The target is a bacterial HTH cro/C1-type domain-containing protein.

Target sequence: MSKLLKQAAEHWRYVAPLLTPPQTEADYDALVEALDELLDEIGGTEQHPLAALASQVGDLIAAYDAEHYPIPDAPGHEVLRYLMNEHGLNQSDLPEIGAQSVVSEILNGKRQLNVRHIRALAERFKVPADVFL

Starting minibinder sequence: SERERKRERFKKIRPIFYELFKLFFIRLEIAKAMGEDLEELIEKTAKEFIEYVMKKFNVKEEEIYVEVFKFRKHMRNFV

This is the structural model for those sequences.
């Protein structure tokens, strides 16, 4: 066994909690708290000896987040809501797809965007139609 | 205590952070489709979202370092 591996094995139990994927929400919360303390210690110094540890802990937290708090694909009506907000439009400003009540039903997911809607919206907002799919 | 105050603040910020990631992914999908500069998008979006959280919770950036760190790291993973 190499000197490096022998030393690592000797001290593993002290660092393993910060280098092992969390199994429970409690493990996850402990990692978040540890990361907060690490970042306080580092204070924005990228050359800090513990900067790499903070990055490793952050990676474990991110993997847990991706598994347990996944961000769903954006449905077309959420893309529409985003574009309306970006352009300062209200629900009455889209006559090419319908009256205010139709737009409201689409935005709430009660009515689906169809091909005619998607073509009109792509033209209006000057985006590829694929963003609504 | 200060530790308990930080913990309570994290509980309130976490759900908002999740919604902000949803907005980021919508912006990312549009930017990819338009061929826009994704690095510029990430930095602009991170700044906007961090400022929003700071204002909403009346906190300084150093008081939310974990959320800031996670936010930047997650955005880099999807570019």

Every structure and every verdict on binding here comes from computation, not measurement.

The first mutant changes binder phenylalanine 21 to histidine, in helix 1. The starting sequence, our working design for now, has no reliable placement on the target, so what its residues touch is unknown. Once this swap is made, the binder is predicted to grip about as tightly as before. His21 rests against target Ile71, but that contact brings no clear gain, and Phe21 stays.

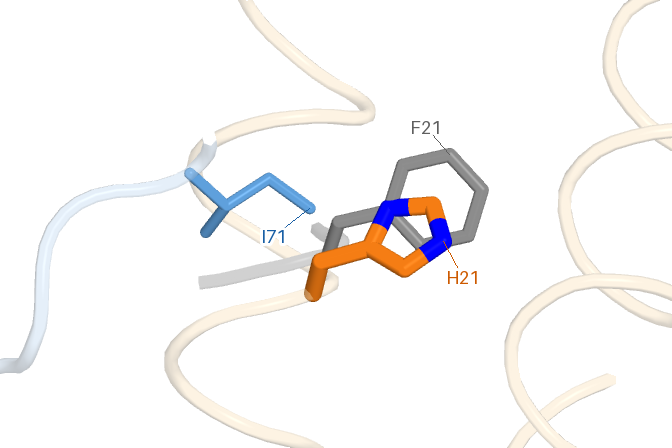
Phenylalanine 21 to histidine beside target Ile71, with the old side chain gray, the new one orange and the target's residues blue. Dashes in these pictures mark polar contacts in a single prediction; the discussion ignores those that don't recur across predictions.

Next comes tyrosine 18 to phenylalanine, also in the binder's helix 1. The calculations indicate that this swap is neutral toward complex formation. Removing the hydroxyl leaves the binder's position just as uncertain, so Tyr18 is retained.

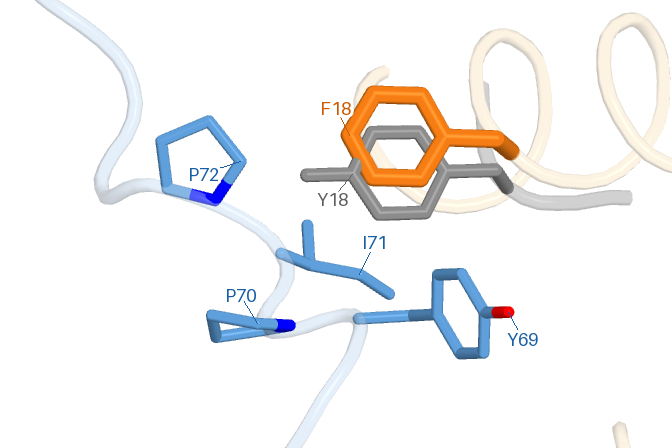
Tyrosine 18 to phenylalanine, with target Tyr69, Pro70, Ile71 and Pro72.

A double mutant pairs binder isoleucine 30 to methionine in helix 1 with valine 66 to tyrosine in helix 3. Incorporating both is expected to reduce affinity, and they are dropped. Two compact, branched side chains give way to longer ones, but without a trustworthy complex neither swap can be singled out.

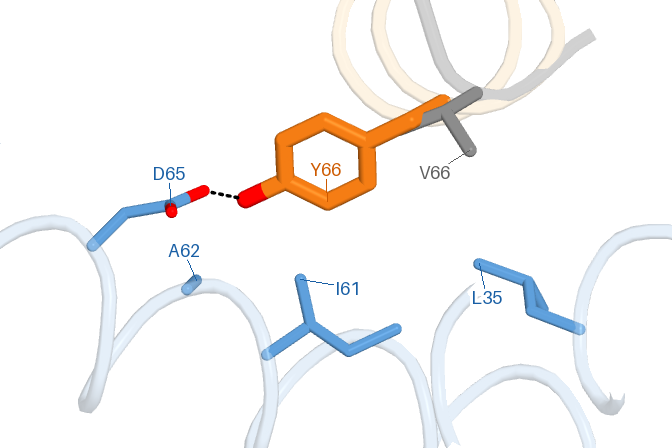
Valine 66 to tyrosine near target Leu35, Ile61, Ala62 and Asp65, with the old binder overlaid on the new pose.

Isoleucine 26 to phenylalanine puts an aromatic ring on the binder's helix 1. The prediction flags it as probably making no difference to affinity. The extra hydrophobic bulk does not settle the binder into place, and Ile26 stays.

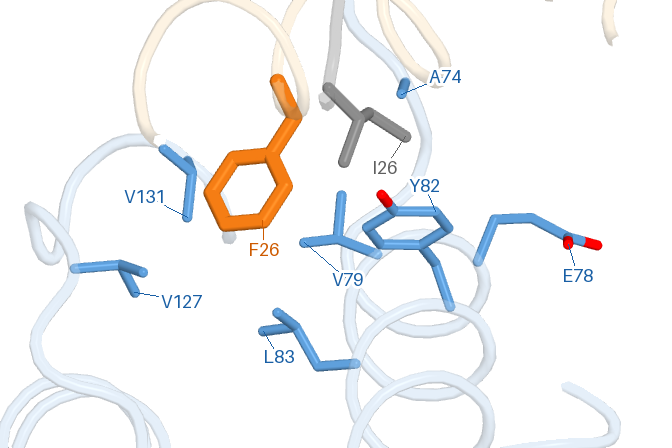
Isoleucine 26 to phenylalanine, with target residues including Ala74, Val79 and Tyr82.

In the binder's helix 3, tyrosine 65 to valine comes together with valine 66 to tryptophan. With these swaps, the modelled hold on the target loosens. The pair effectively moves a large ring one position along, but there are no dependable contacts to explain the loss. Neither is kept.

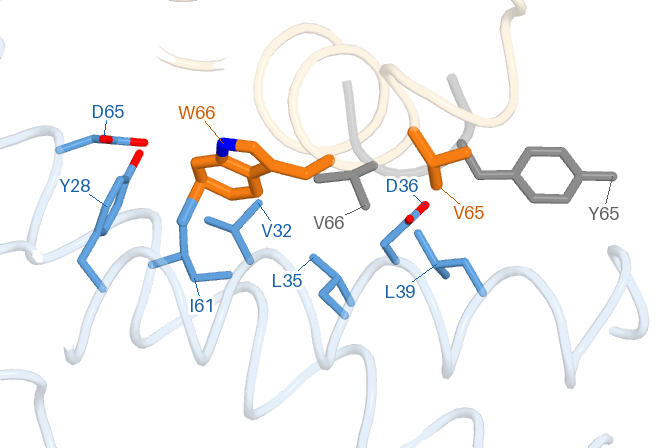
Tyrosine 65 to valine and valine 66 to tryptophan, near target Val32, Leu35, Asp36 and Leu39.

Phenylalanine 25 to tyrosine adds a hydroxyl in the binder's helix 1. In predicted binding, this mutant roughly matches the working design. Its docking remains unresolved, so no partner can be assigned to the hydroxyl, and the swap is set aside.

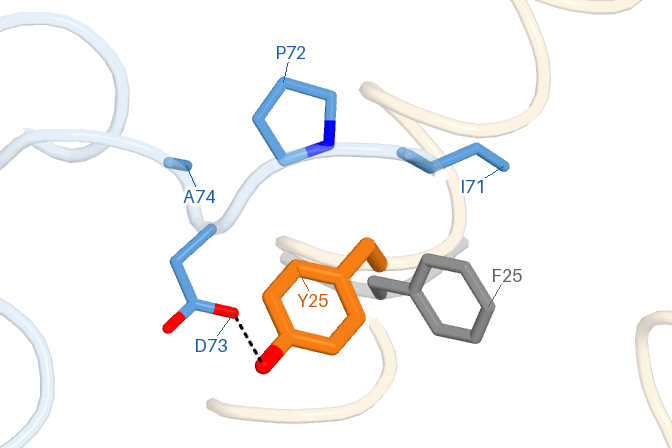
Phenylalanine 25 to tyrosine beside the target loop from Ile71 to Ala74.

Back at binder position 21, the swap is phenylalanine 21 to tyrosine. Once it is made, the binder is expected to grip about as tightly as the working design. Tyr21 leans on target Ile71 as histidine did, which suggests that a more polar ring adds little here. The working design is unchanged.

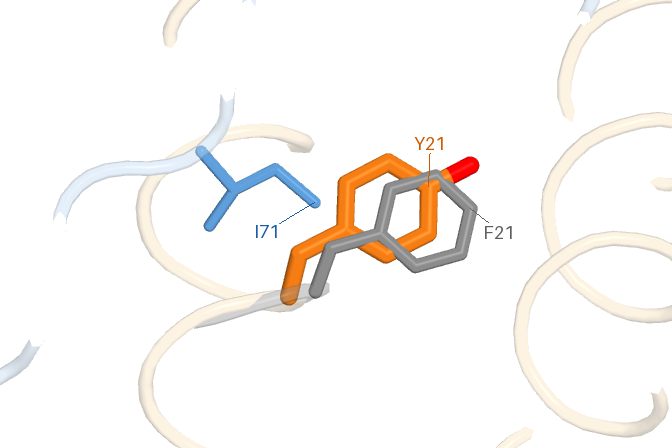
Phenylalanine 21 to tyrosine, with target Ile71.

Valine 66 to aspartate places a negative charge on the binder's helix 3. The calculations indicate that it disfavors complex formation, so Val66 stays. Again no convincing arrangement emerges. Every mutant so far that replaces Val66 fares worse, hinting that a small hydrophobic residue suits the spot, though only this one tests the position alone.

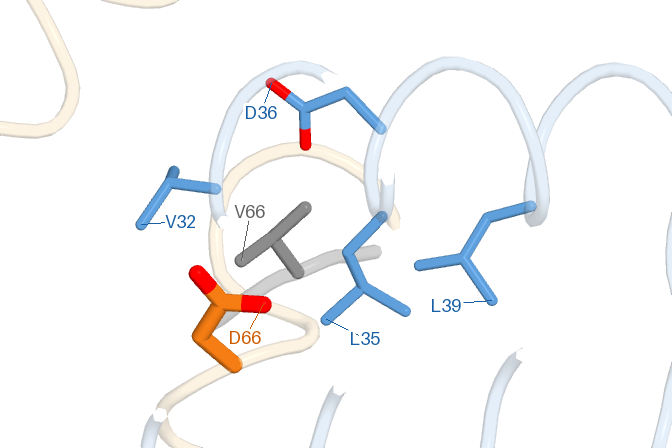
Valine 66 to aspartate, with target Val32, Leu35, Asp36 and Leu39.

Glutamate 29 to aspartate shortens an acidic side chain in the binder's helix 1. Incorporating it is predicted to leave affinity about where it is. Asp29 only grazes target Val131, so a shorter acid seems to offer nothing new, and it is not adopted.

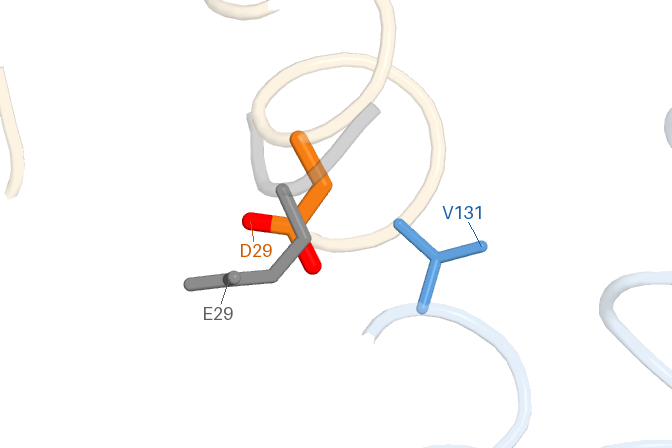
Glutamate 29 to aspartate, with target Val131.

Another mutant combines lysine 6 to tyrosine and arginine 27 to methionine, both in the binder's helix 1. The prediction flags a possible affinity loss, and both are discarded. The model cannot place this mutant with any certainty. Losing two positive charges may hurt against an acid-rich target, but that is an inference from sequence alone.

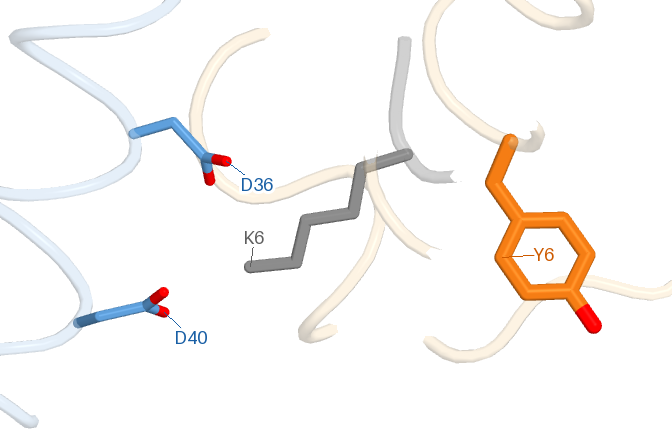
Lysine 6 to tyrosine, with target Asp36 and Asp40.

Glutamate 29 to lysine reverses a charge on the binder's helix 1, where the glutamate has no known partners. With this swap, the predicted hold tightens greatly, and the mutant becomes the working design. The binder now has a defined seat, with Lys29 lying against target Val131 and hydrogen bonding to the backbone of target Ala74, Val131 and Leu133. The likely reason is that lysine's long arm carries a hydrogen bond donor to exposed carbonyl oxygens. Neither glutamate nor aspartate can normally donate such bonds, which fits their similar standing.

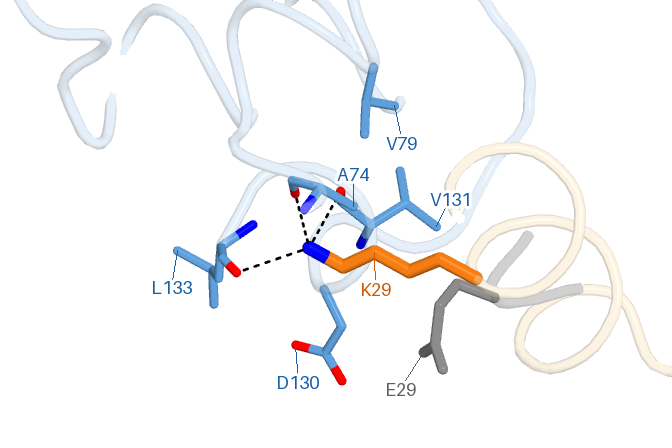
Glutamate 29 to lysine among target Ala74, Val79, Asp130, Val131 and Leu133.

On that background, binder phenylalanine 25 to lysine joins lysine 70 to leucine. Phe25 sits against target Pro72, while Lys70, in helix 3, hydrogen bonds to target Tyr28 and touches Val32 and Ile61. In predicted binding the pair outperforms the working design, and both swaps carry forward. Lys25 forms a salt bridge with target Asp73 and a hydrogen bond to the Ile71 backbone, and Leu70 nestles against target Leu35 and Ile61.

Elsewhere, binder Phe10 gains contact with target Tyr28, and binder Tyr18 and Phe21 with target Ile71, as Phe21 leaves target Pro72. Hydrogen bonds from binder Arg14 to target Tyr69 and binder Lys29 to target Ala74 are lost. Both swaps plausibly suit their surroundings, putting a positive charge beside an acid and a hydrocarbon on a greasy patch, but their contributions cannot be separated.

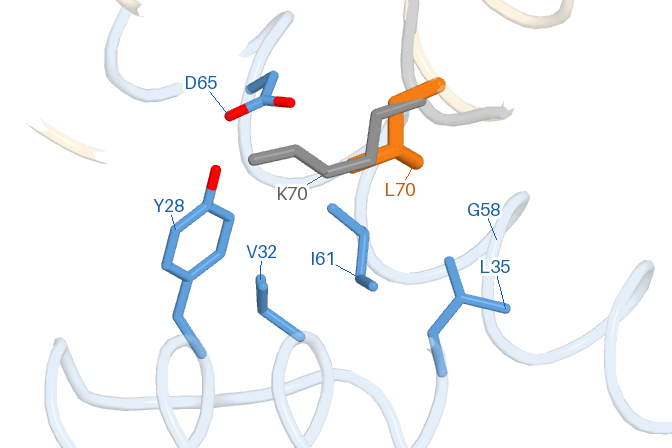
Lysine 70 to leucine, with target residues including Tyr28, Val32, Leu35 and Ile61.

Isoleucine 26 to valine trims a binder side chain that touches target Ala74, Val79 and Tyr82. Once it is made, the computed grip is about as tight as the working design's. Val26 keeps Val79 and Tyr82 but no longer reaches Ala74. Binder Tyr18 gains a hydrogen bond to the target Tyr69 backbone, while binder Lys22 comes off target Ile71. The position seems to tolerate a small loss of bulk, but Ile26 stays.

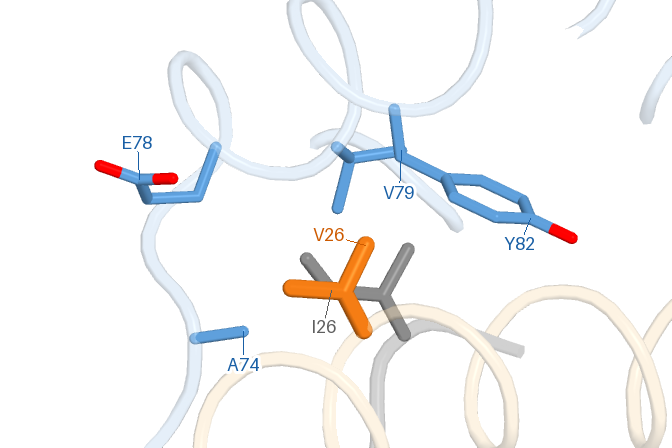
Isoleucine 26 to valine, with target Ala74, Glu78, Val79 and Tyr82.

The next pair is lysine 22 to phenylalanine in the binder's helix 1 and tyrosine 65 to lysine in helix 3. Beforehand, Lys22 rests on target Ile71 and Tyr65 on target Leu39. Incorporating both is predicted to boost affinity, making this the working design. Phe22 spreads across target Ile71, Pro72, Ala74, Pro75 and Glu78, and Lys65 forms a salt bridge with target Asp40. Binder Lys25 also settles onto target Ile71, and binder Lys29 picks up backbone hydrogen bonds at target Ala74 and Val131. A flat ring probably covers this proline-rich loop better than lysine does, although the new charge pair may share the credit.

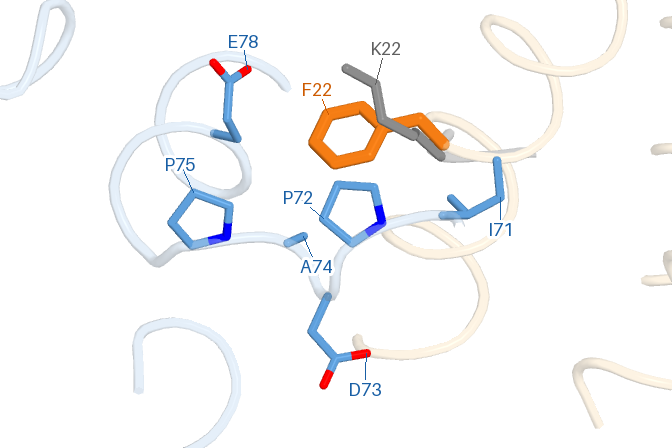
Lysine 22 to phenylalanine, with target Ile71 through Pro75 and Glu78.

Isoleucine 30 to alanine changes a residue in the binder's helix 1 that contacts target Val79, Tyr82, Leu83 and Val131. With this swap, the modelled hold loosens, so Ile30 is retained. Ala30 reaches only Tyr82. Binder Leu23, Met34 and Phe78 also lose touch with target Tyr82, Pro128 and Ile71, respectively. New contacts from binder Lys25 to the target Pro72 backbone and binder Ala33 to target Val127 apparently do not compensate. A methyl group likely leaves this hydrophobic patch underfilled. The earlier methionine says little about the fit, since it came with another swap.

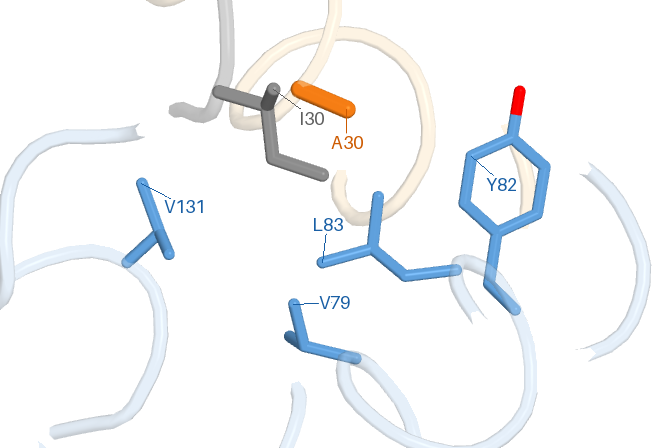
Isoleucine 30 to alanine, with target Val79, Tyr82, Leu83 and Val131.

Phenylalanine 21 to leucine replaces a binder ring that lies against target Ile71. In predicted binding, this mutant outperforms the working design and takes its place. Leu21 touches the same Ile71, so the contacts do not explain the gain. An aliphatic side chain may fit more comfortably than a ring, though histidine and tyrosine were tried only in the starting background.

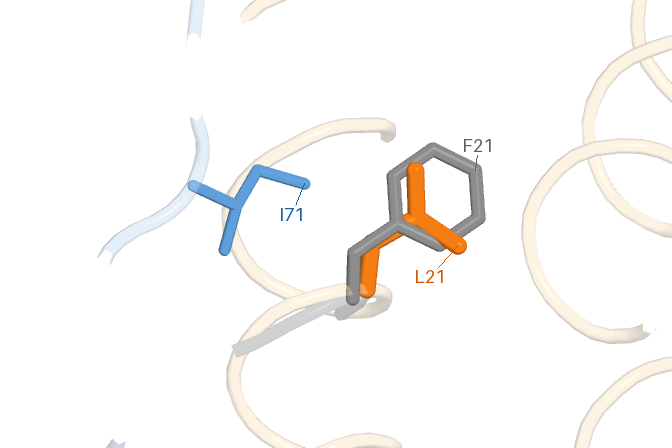
Phenylalanine 21 to leucine, with target Ile71.

That mutant is the best design overall, carrying Leu21, Phe22, Lys25, Lys29, Lys65 and Leu70. It is predicted to bind far better than the start, with a confidently modelled interface.

Final sequence: SERERKRERFKKIRPIFYELLFLFKIRLKIAKAMGEDLEELIEKTAKEFIEYVMKKFNVKEEEIKVEVFLFRKHMRNFV

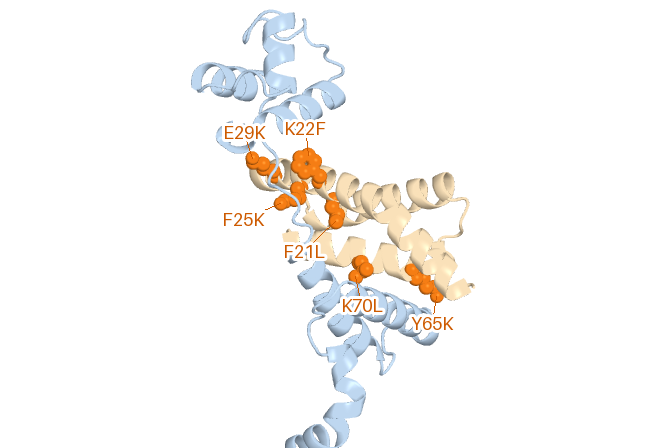
The whole final complex, with the target pale blue, the binder pale orange and the side chains that differ from the start as orange spheres.

Against this target, the predictions most clearly favor lysine at binder position 29, reaching the backbone of target Val131 and Leu133. Beside it, they favor branched hydrophobic residues at binder positions 26 and 30 to cover the patch around target Val79 and Tyr82, with valine tolerated at 26. For the target loop from Ile71 to Pro75, the preferred binder set is Leu21, an aromatic Phe22 and a positive Lys25 facing target Asp73, although the latter two were each tested only in a pair.

On helix 3, the favored design sets aliphatic Val66 and Leu70, along with Phe69, around target Leu35. Binder Lys65 ends up against target Leu39 without its salt bridge, so the case for that charge is less secure. Positive binder residues meet other target acids: Arg3 and Arg7 pair with Glu33, Lys6 with Asp36, Lys11 with Asp29, Arg14 with Asp65 and Lys73 with Asp59, though none is tested alone.

The predictions argue against an acid at binder position 29 or 66 and against alanine at 30. More tentatively, because the evidence comes from paired swaps, they also discourage large rings at 66 and giving up Lys6 and Arg27 together.